Scientist: The target is a polymerase beta nucleotidyltransferase domain-containing protein from Lachnospiraceae.

Target sequence: MRTMQLSELQLPERFAKKLRQDMTYLLSYKDIEIKQIILFGSCARGDCKVTSDLDILLITKESIQRQIRGDIASELEEELDQVRTDVVFYSEPIFEQSDSLFIKQVRKDGIIIYNQEGDGGEYHATK

Starting nanobody, numbered sequentially along the chain: QVQLQESGGGLVQPGGSLRLSCAASGRTSSVVGTSWFRQAPGKEREFVAVAVFLRDFIFYADSVQGRFTVSRDDAKNTVYLQMNSLKPEDTAVYYCAIYIMTPGKGLKEYWGQGTQVTVSA

Predicted structure:
Amino acid sequence: MRTMQLSELQLPERFAKKLRQDMTYLLSYKDIEIKQIILFGSCARGDCKVTSDLDILLITKESIQRQIRGDIASELEEELDQVRTDVVFYSEPIFEQSDSLFIKQVRKDGIIIYNQEGDGGEYHATK
Amino acid sequence: QVQLQESGGGLVQPGGSLRLSCAASGRTSSVVGTSWFRQAPGKEREFVAVAVFLRDFIFYADSVQGRFTVSRDDAKNTVYLQMNSLKPEDTAVYYCAIYIMTPGKGLKEYWGQGTQVTVSA
């Protein structure tokens, strides 16, 4: 699975703008430990169409509470320039163990846009 | 309400430097992030930089990487864009946004009115 900086994704600007807002929201969320954020679906394949949604997989250290998942999903579904973001939640252990058709496809076509172990992959976080 | 005060723009020669400031005033909790955009006459608005301070996660447009730096002063609820090695292509109105996380209401985005930067010989 590839790792790419947001600037490398070559998304149409309205999708890039929405994704930057989503990343800002997610990475500002204080009480969850995010391990990875993975872009998948048509925009990860380079095939964003006018009607496409952004699709992300949020991988956390442990399962997060249903209310928190609901809050995050609702925030990401809010449109910016007619772009919405669908989010799928996995804990790291469940993601690593899963052999579902969905996860196999994500491992094949997904793009890691944030990885805690690389301190964001795009910028070294030292603080 | 949160209001933004932008400053630091102006006219500078190629190779020069400017520091833009974007200060939040009014009732605010801590600024959790910032974005910077620019728009030259007759062009679409262009992404410059975004920073998320909680995880110290910052990235820049390729056109400014290595020349521009985002920072903040938490005590003043102020974010900065340091612009070095300026080129005529950097001439634009620069817009800052700040992000504030409000419990129960999510991420709120507040925009400045823009600051002119002109780079010319």
């Amino acid at each position: 699975m590839r790792t790419m900086q947001l600037s490398e994704l070559q998304l149409p600007e309205r999708f890039a703008k929405k994704l930057r807002q989503d990343m800002t929201y997610l990475l500002s969320y204080k009480d969850i430990e995010i391990k990875q954020i993975i872009l998948f679906g048509s925009c990860a394949r380079g095939d964003c169409k006018v009607t496409s949604d952004l699709d992300i997989l949020l991988i956390t250290k442990e399962s997060i509470q249903r209310q928190i998942r609901g809050d995050i999903a609702s925030e990401l579904e809010e449109e910016l320039d007619q772009v919405r973001t669908d989010v799928v939640f996995y804990s790291e252990p469940i993601f690593e163990q899963s052999d579902s058709l969905f996860i196999k496809q994500v491992r094949k076509d997904g793009i890691i846009i944030y990885n805690q172990e690389g301190d964001g992959g795009e910028y070294h976080a030292t603080k | 309400q949160v209001q933004l005060q932008e400053s630091g723009g102006g006219l500078v020669q190629p190779g020069g430097s400017l520091r833009l400031s974007c200060a939040a005033s009014g009732r605010t909790s801590s600024v959790v992030g910032t974005s910077w955009f620019r728009q030259a006459p007759g062009k679409e608005r262009e992404f410059v930089a975004v920073a998320v301070f909680l995880r110290d996660f910052i990235f820049y447009a390729d056109s400014v990487q290595g020349r521009f730096t985002v920072s903040r002063d938490d005590a003043k609820n102020t974010v900065y864009l340091q612009m070095n090695s300026l080129k005529p292509e950097d001439t634009a109105v620069y817009y800052c946004a700040i992000y504030i996380m409000t419990p129960g209401k999510g991420l709120k985005e507040y925009w400045g009115q823009g600051t002119q930067v002109t780079v010319s010989a």

Colleague: The structures and binding outcomes we discuss are all computed predictions, not measurements.

Scientist: What does Phe57Ala do in the nanobody's CDR2?

Colleague: It is predicted to bind better and becomes the running best. Phe57 lies against the target's Met23, Leu27, Tyr114 and Gly120, whereas alanine only grazes Leu27 and Tyr123. However, the binder's Phe59 now settles onto Met23 and Leu27. Removing one ring may let its neighbour make better use of that hydrophobic patch.

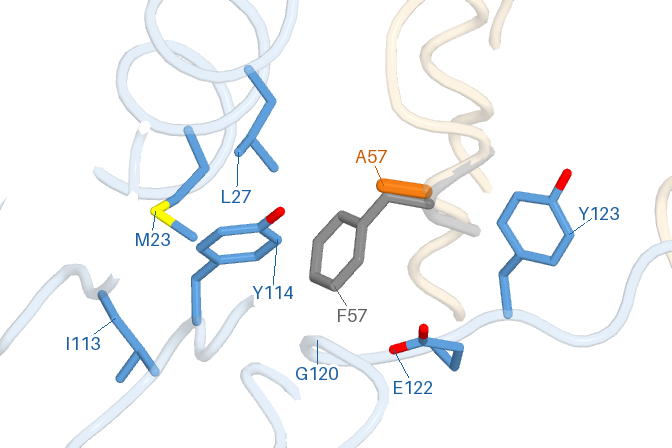
Phe57Ala near target Met23, Leu27 and Tyr114, with the old side chain gray, the new one orange and target residues blue. Dashes in these pictures mark polar contacts in a single prediction; the description keeps to bonds found in a majority of the models.

Scientist: And Ile58Phe, next door?

Colleague: That variant is predicted to bind worse, so Ile58 stays. Isoleucine rests on Tyr123 and Ala125 in the target's C-terminal tail, while phenylalanine meets Glu122, a poorer partner for a nonpolar ring. The binder's Asp62 gains a hydrogen bond to target Ser7, but Phe59 loses Met23. The lost hydrophobic packing may outweigh the new bond.

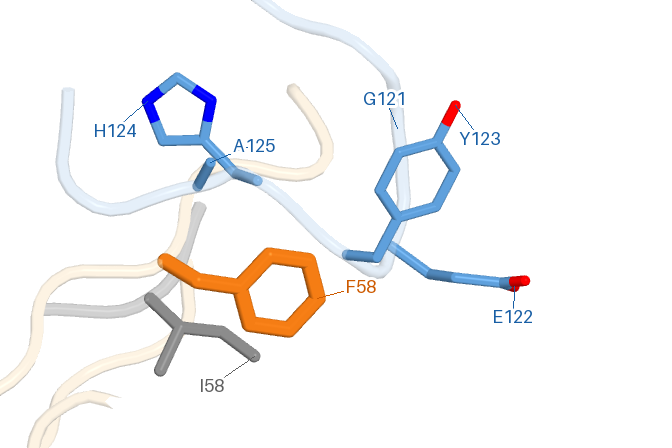
Ile58Phe beside target Glu122, Tyr123 and Ala125.

Scientist: What about Gly106Arg in CDR3?

Colleague: The prediction is better binding, and it joins Ala57 in the running best. Glycine hardly reaches the target's Tyr25 and Glu75. Arginine forms salt bridges with Glu75 and Glu78 and a hydrogen bond to Ser74, so a long, positive side chain seems well matched to this acidic patch. The binder's Lys105 also engages, lying against Tyr29 and Asp71 and hydrogen bonding to Tyr25 through its own backbone.

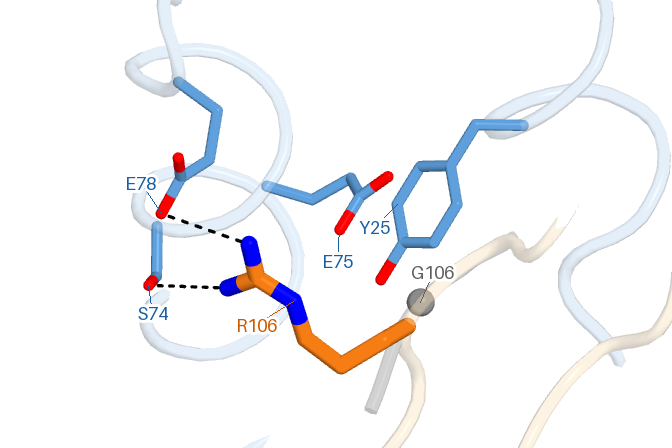
Gly106Arg with target Ser74, Glu75 and Glu78.

Scientist: How does Ile58Trp + Arg106His fare?

Colleague: It is predicted to bind worse, and neither substitution is kept. Histidine, shorter and mostly uncharged, offers a hydrogen bond to target Glu75 in place of the salt bridges. Tryptophan contacts target Thr126 where isoleucine had Ala125, and the binder's Phe59 comes off Met23 and Leu27. Either substitution could be responsible.

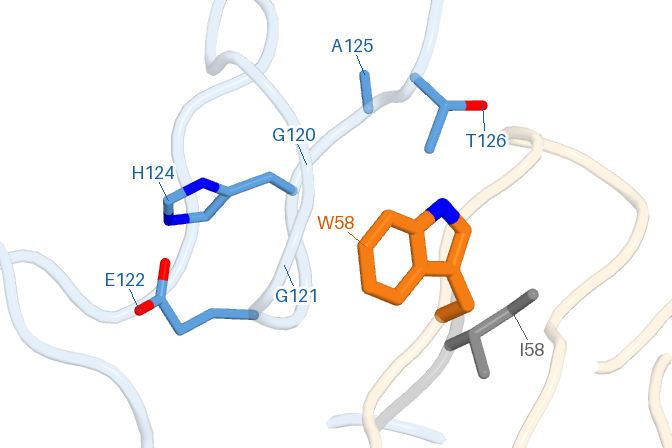
Ile58Trp near target Ala125 and Thr126.

Scientist: Take Leu54Ser, in CDR2.

Colleague: Worse binding is predicted, so leucine remains. Leu54 covers the target's Ser28 and Lys30. Serine gives that up for a hydrogen bond to the backbone of Leu27. A polar group must shed water to make such a bond, which may be why it fails to repay the lost packing.

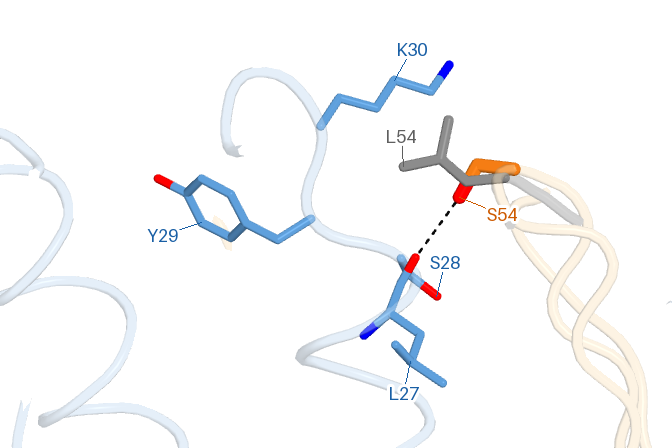
Leu54Ser beside target Leu27, Ser28 and Lys30.

Scientist: What happens with Arg106Ser?

Colleague: It is predicted to bind worse, and Arg106 stays. Serine can hydrogen bond to target Glu75, but it has no charge and no longer contacts Glu78 or Ser74. Since this is the only substitution, it suggests that polarity alone cannot replace arginine's reach and charge.

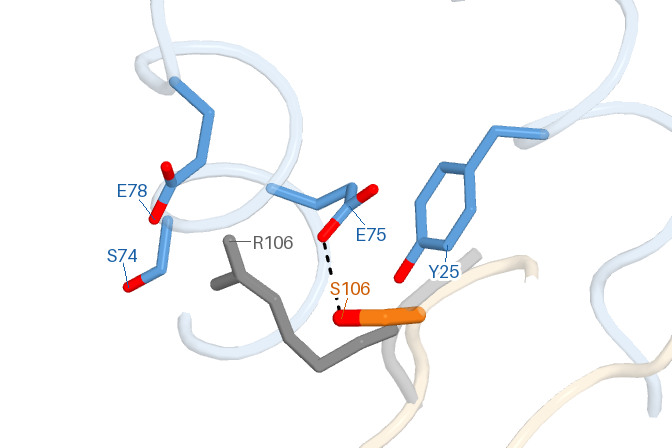
Arg106Ser facing target Ser74, Glu75 and Glu78.

Scientist: And Asp56Asn + Ala57Asp in CDR2?

Colleague: This pair is predicted to bind better, giving a running best with Asn56, Asp57 and Arg106. Asp56 has no stable partner, whereas Asn56 lies against target Tyr123. Asp57 packs against Leu27 and Ala125, where alanine only brushed Leu27. Meanwhile, the binder's Arg55 lets go of Leu27 and Tyr29, retaining its hydrogen bond to the Ile32 backbone. The negative charge moves one place along the loop, and the closer fit to the tail may help, but neither substitution can be credited alone.

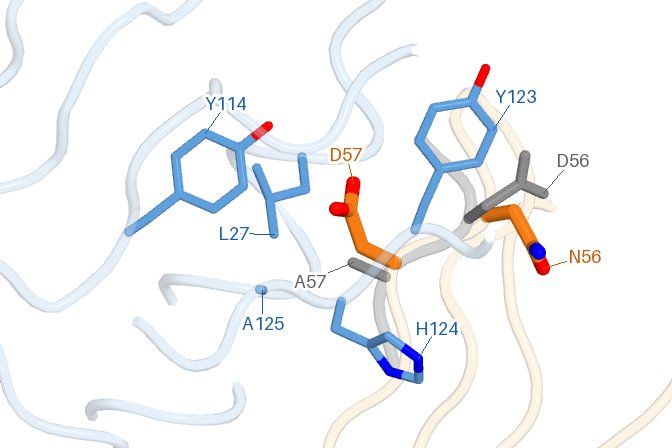
Asp56Asn + Ala57Asp near target Leu27, Tyr123 and Ala125.

Scientist: What does Asp57Phe do in this background?

Colleague: The model predicts worse binding, so Asp57 is retained. The ring leaves target Ala125 and occupies Met23, Leu27 and Tyr114, and the binder shifts. Arg55 regains its bonds to the Leu27 and Tyr29 backbone, but Phe59 loses Met23 and Leu27. This mirrors Phe57Ala and suggests that the two rings compete for one surface.

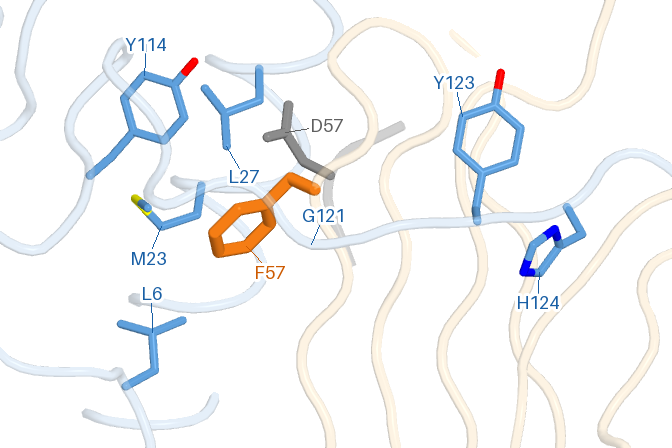
Asp57Phe with target Met23, Leu27 and Tyr114.

Scientist: How about Arg106Lys?

Colleague: It is predicted to bind about as well, and the running best keeps arginine. Lysine preserves the salt bridges to target Glu75 and Glu78 and hydrogen bonds to Ser74, although the binder's Phe59 slips off Met23. What seems to matter at 106 is a positive charge on a long side chain, which both residues supply.

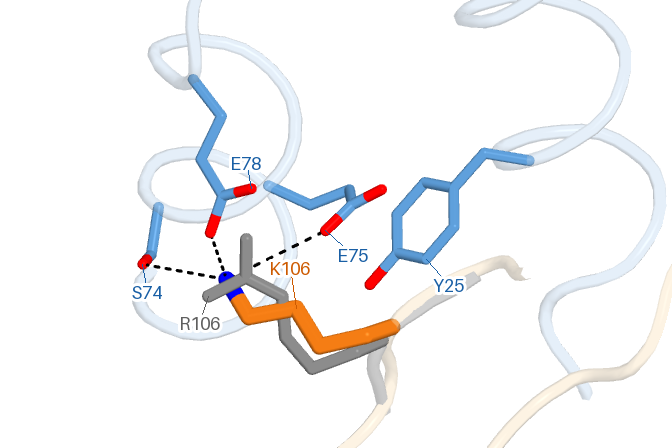
Arg106Lys with target Ser74, Glu75 and Glu78.

Scientist: And Asp57Tyr?

Colleague: That one is predicted to bind worse and is dropped. Tyrosine keeps target Leu27 but trades Ala125 for Tyr114, and the pose moves. The binder's Arg55 picks up Leu27, while Phe59 leaves Met23 and Leu27 and gains Ser7. Both aromatics at 57 thus appear to displace Phe59, which alanine and aspartate leave room for.

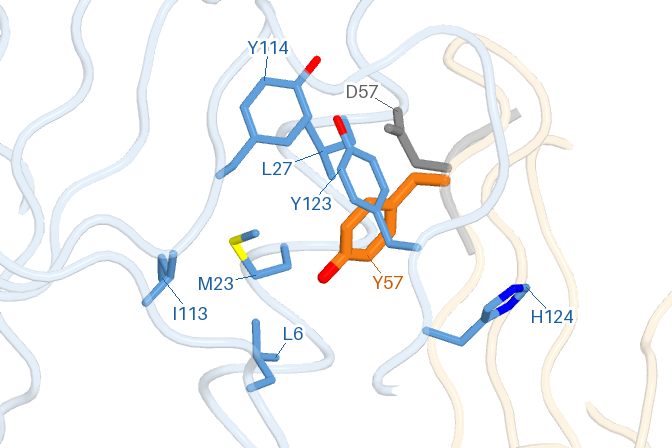
Asp57Tyr near target Met23, Leu27 and Tyr114.

Scientist: What comes of Val50Leu, at the start of CDR2?

Colleague: Predicted binding is essentially unchanged, so Val50 stays. Valine just skims target Thr24, and leucine skims Arg20 and Thr24, so the extra carbon finds little to grip. The binder moves and its Phe59 loses Met23. As with Arg106Lys, losing that contact alone appears tolerable.

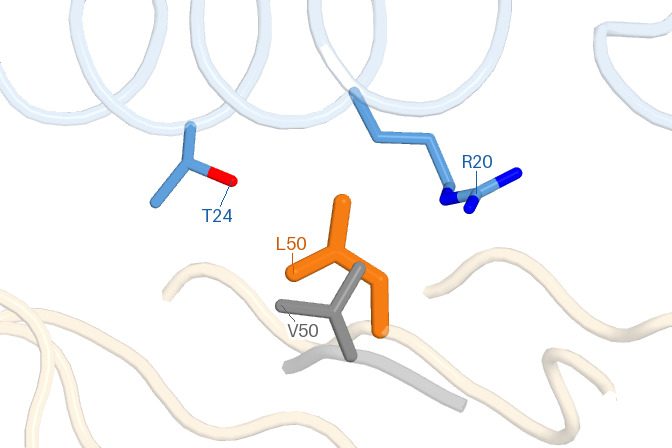
Val50Leu beside target Arg20 and Thr24.

Scientist: What about Arg55Met, in the same loop?

Colleague: It is predicted to bind worse, and arginine is kept. Arg55 donates a hydrogen bond to the backbone of target Ile32. Methionine cannot do that and makes only a glancing contact with His124. The binder's Phe59 also loses Met23, and its framework Arg45 comes near target Lys17, a like charge. The missing bond and that repulsion may both contribute.

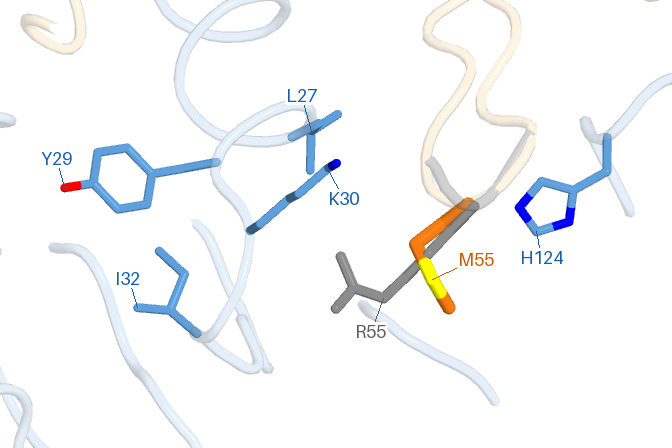
Arg55Met near target Ile32 and His124.

Scientist: How does Ile58Trp + Lys105Trp compare?

Colleague: Much worse binding is predicted, and both are discarded. Trp105 retains the backbone bond to target Tyr25 and the contact with Tyr29, but exchanges Asp71 for Lys30 and Asp31, removing a positive charge from beside an acidic residue. Trp58, like isoleucine, only brushes the tail. The binder's Arg55 regains Leu27 and Phe59 finds Tyr123, yet Asp57 loses Leu27 and Phe59 loses both Met23 and Leu27. That disrupted packing is a plausible cause, though I cannot assign it to either tryptophan.

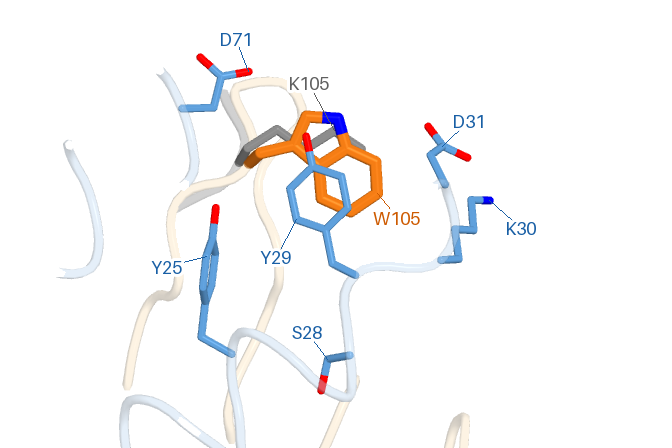
Lys105Trp among target Tyr29, Lys30, Asp31 and Asp71.

Scientist: And Val52Gln + Met101Tyr, in CDR2 and CDR3?

Colleague: This variant is predicted to bind far worse, leaving the running best as it is. Val52 sits on Thr24, Leu27 and Ser28 of a target helix, and the longer, polar glutamine loses Thr24. Met101 lies on Tyr25 and Ser28, whereas tyrosine moves to the loop from Tyr29 to Asp31 and hydrogen bonds to its backbone.

The binder repositions, bringing its framework Phe37 and Arg45 to target Lys17. Its Arg55 loses Ile32, Asp57 loses Leu27 and Phe59 loses Leu6. The new contacts apparently cannot replace the original fit on the helix, though the two substitutions' effects are inseparable here.

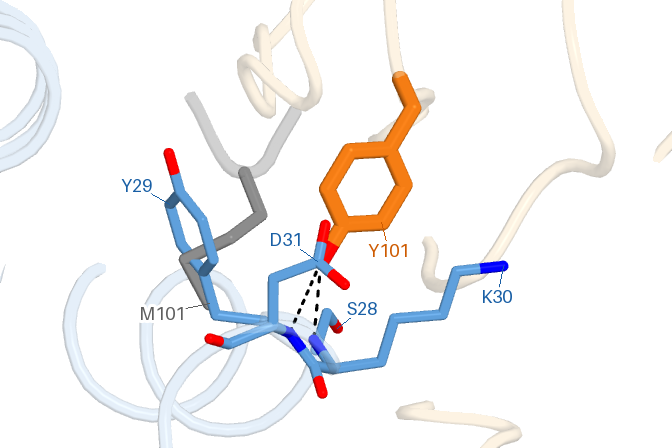
Met101Tyr near target Ser28, Tyr29, Lys30 and Asp31, with the old binder laid onto the new pose.

Scientist: What does Val32Tyr + Ile58Thr give?

Colleague: It is predicted to bind much worse and is not carried forward. In the running best, Val32 in CDR1 rests on target Ser28, and Ile58 lightly touches His124 and Ala125. The variant has no reliable predicted placement, so contacts cannot explain the result. Tyrosine might crowd the helix, but that is a guess, and threonine could contribute too.

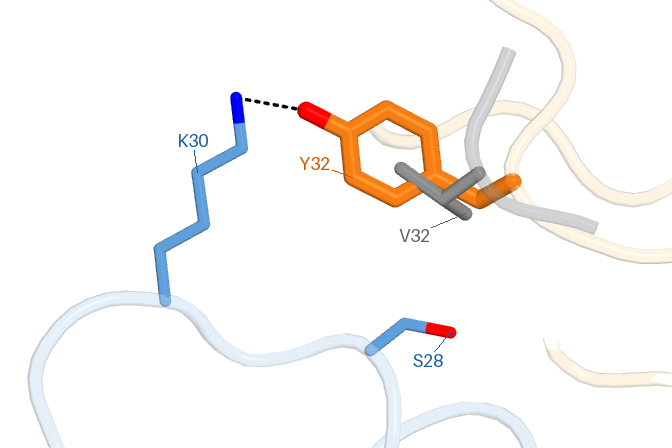
Val32Tyr with target Ser28 and Lys30.

Scientist: Which design is best overall?

Colleague: The one carrying Asp56Asn + Phe57Asp + Gly106Arg relative to the start. It is predicted to bind far better than the starting nanobody, with a confidently modelled interface.

Its sequence is: QVQLQESGGGLVQPGGSLRLSCAASGRTSSVVGTSWFRQAPGKEREFVAVAVFLRNDIFYADSVQGRFTVSRDDAKNTVYLQMNSLKPEDTAVYYCAIYIMTPGKRLKEYWGQGTQVTVSA

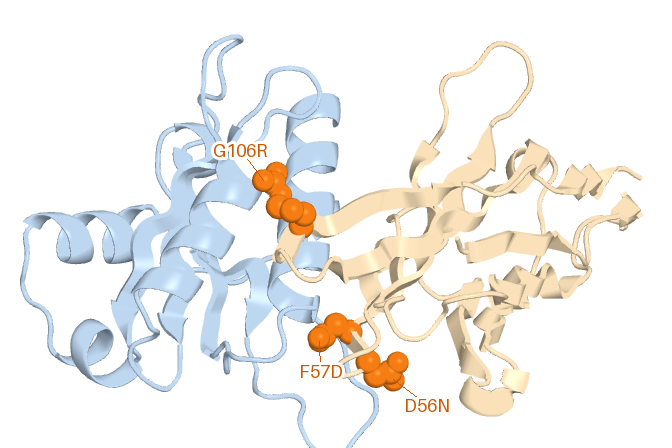
The whole final complex, with the target pale blue, the binder pale orange and side chains that differ from the start as orange spheres.

Scientist: So what does this target want from a binder?

Colleague: The predictions favor largely hydrophobic packing along the target helix from Arg20 to Ser28, supplied by the binder's Val32, Phe47, Val52, Leu54, Phe59, Tyr99, Met101 and Leu107. Several of these were never varied alone, so their roles are inferred from contacts. Position 57 does best with a small side chain, aspartate alongside Asn56, leaving Phe59 room on Met23 and Leu27.

Around that core, they favor arginine or lysine at 106 for the target's Glu75 and Glu78, a hydrogen bond donor such as Arg55 for the Ile32 backbone, and keeping Lys105 near Tyr29 and Asp71.

They disfavor aromatic rings at 57 and 58, and serine at 54 or 106. Larger residues at 32, 52, 101 and 105 also call for caution, although each appeared only in a paired variant. New contacts seem to be worth little when they pull the binder off its fit on the helix.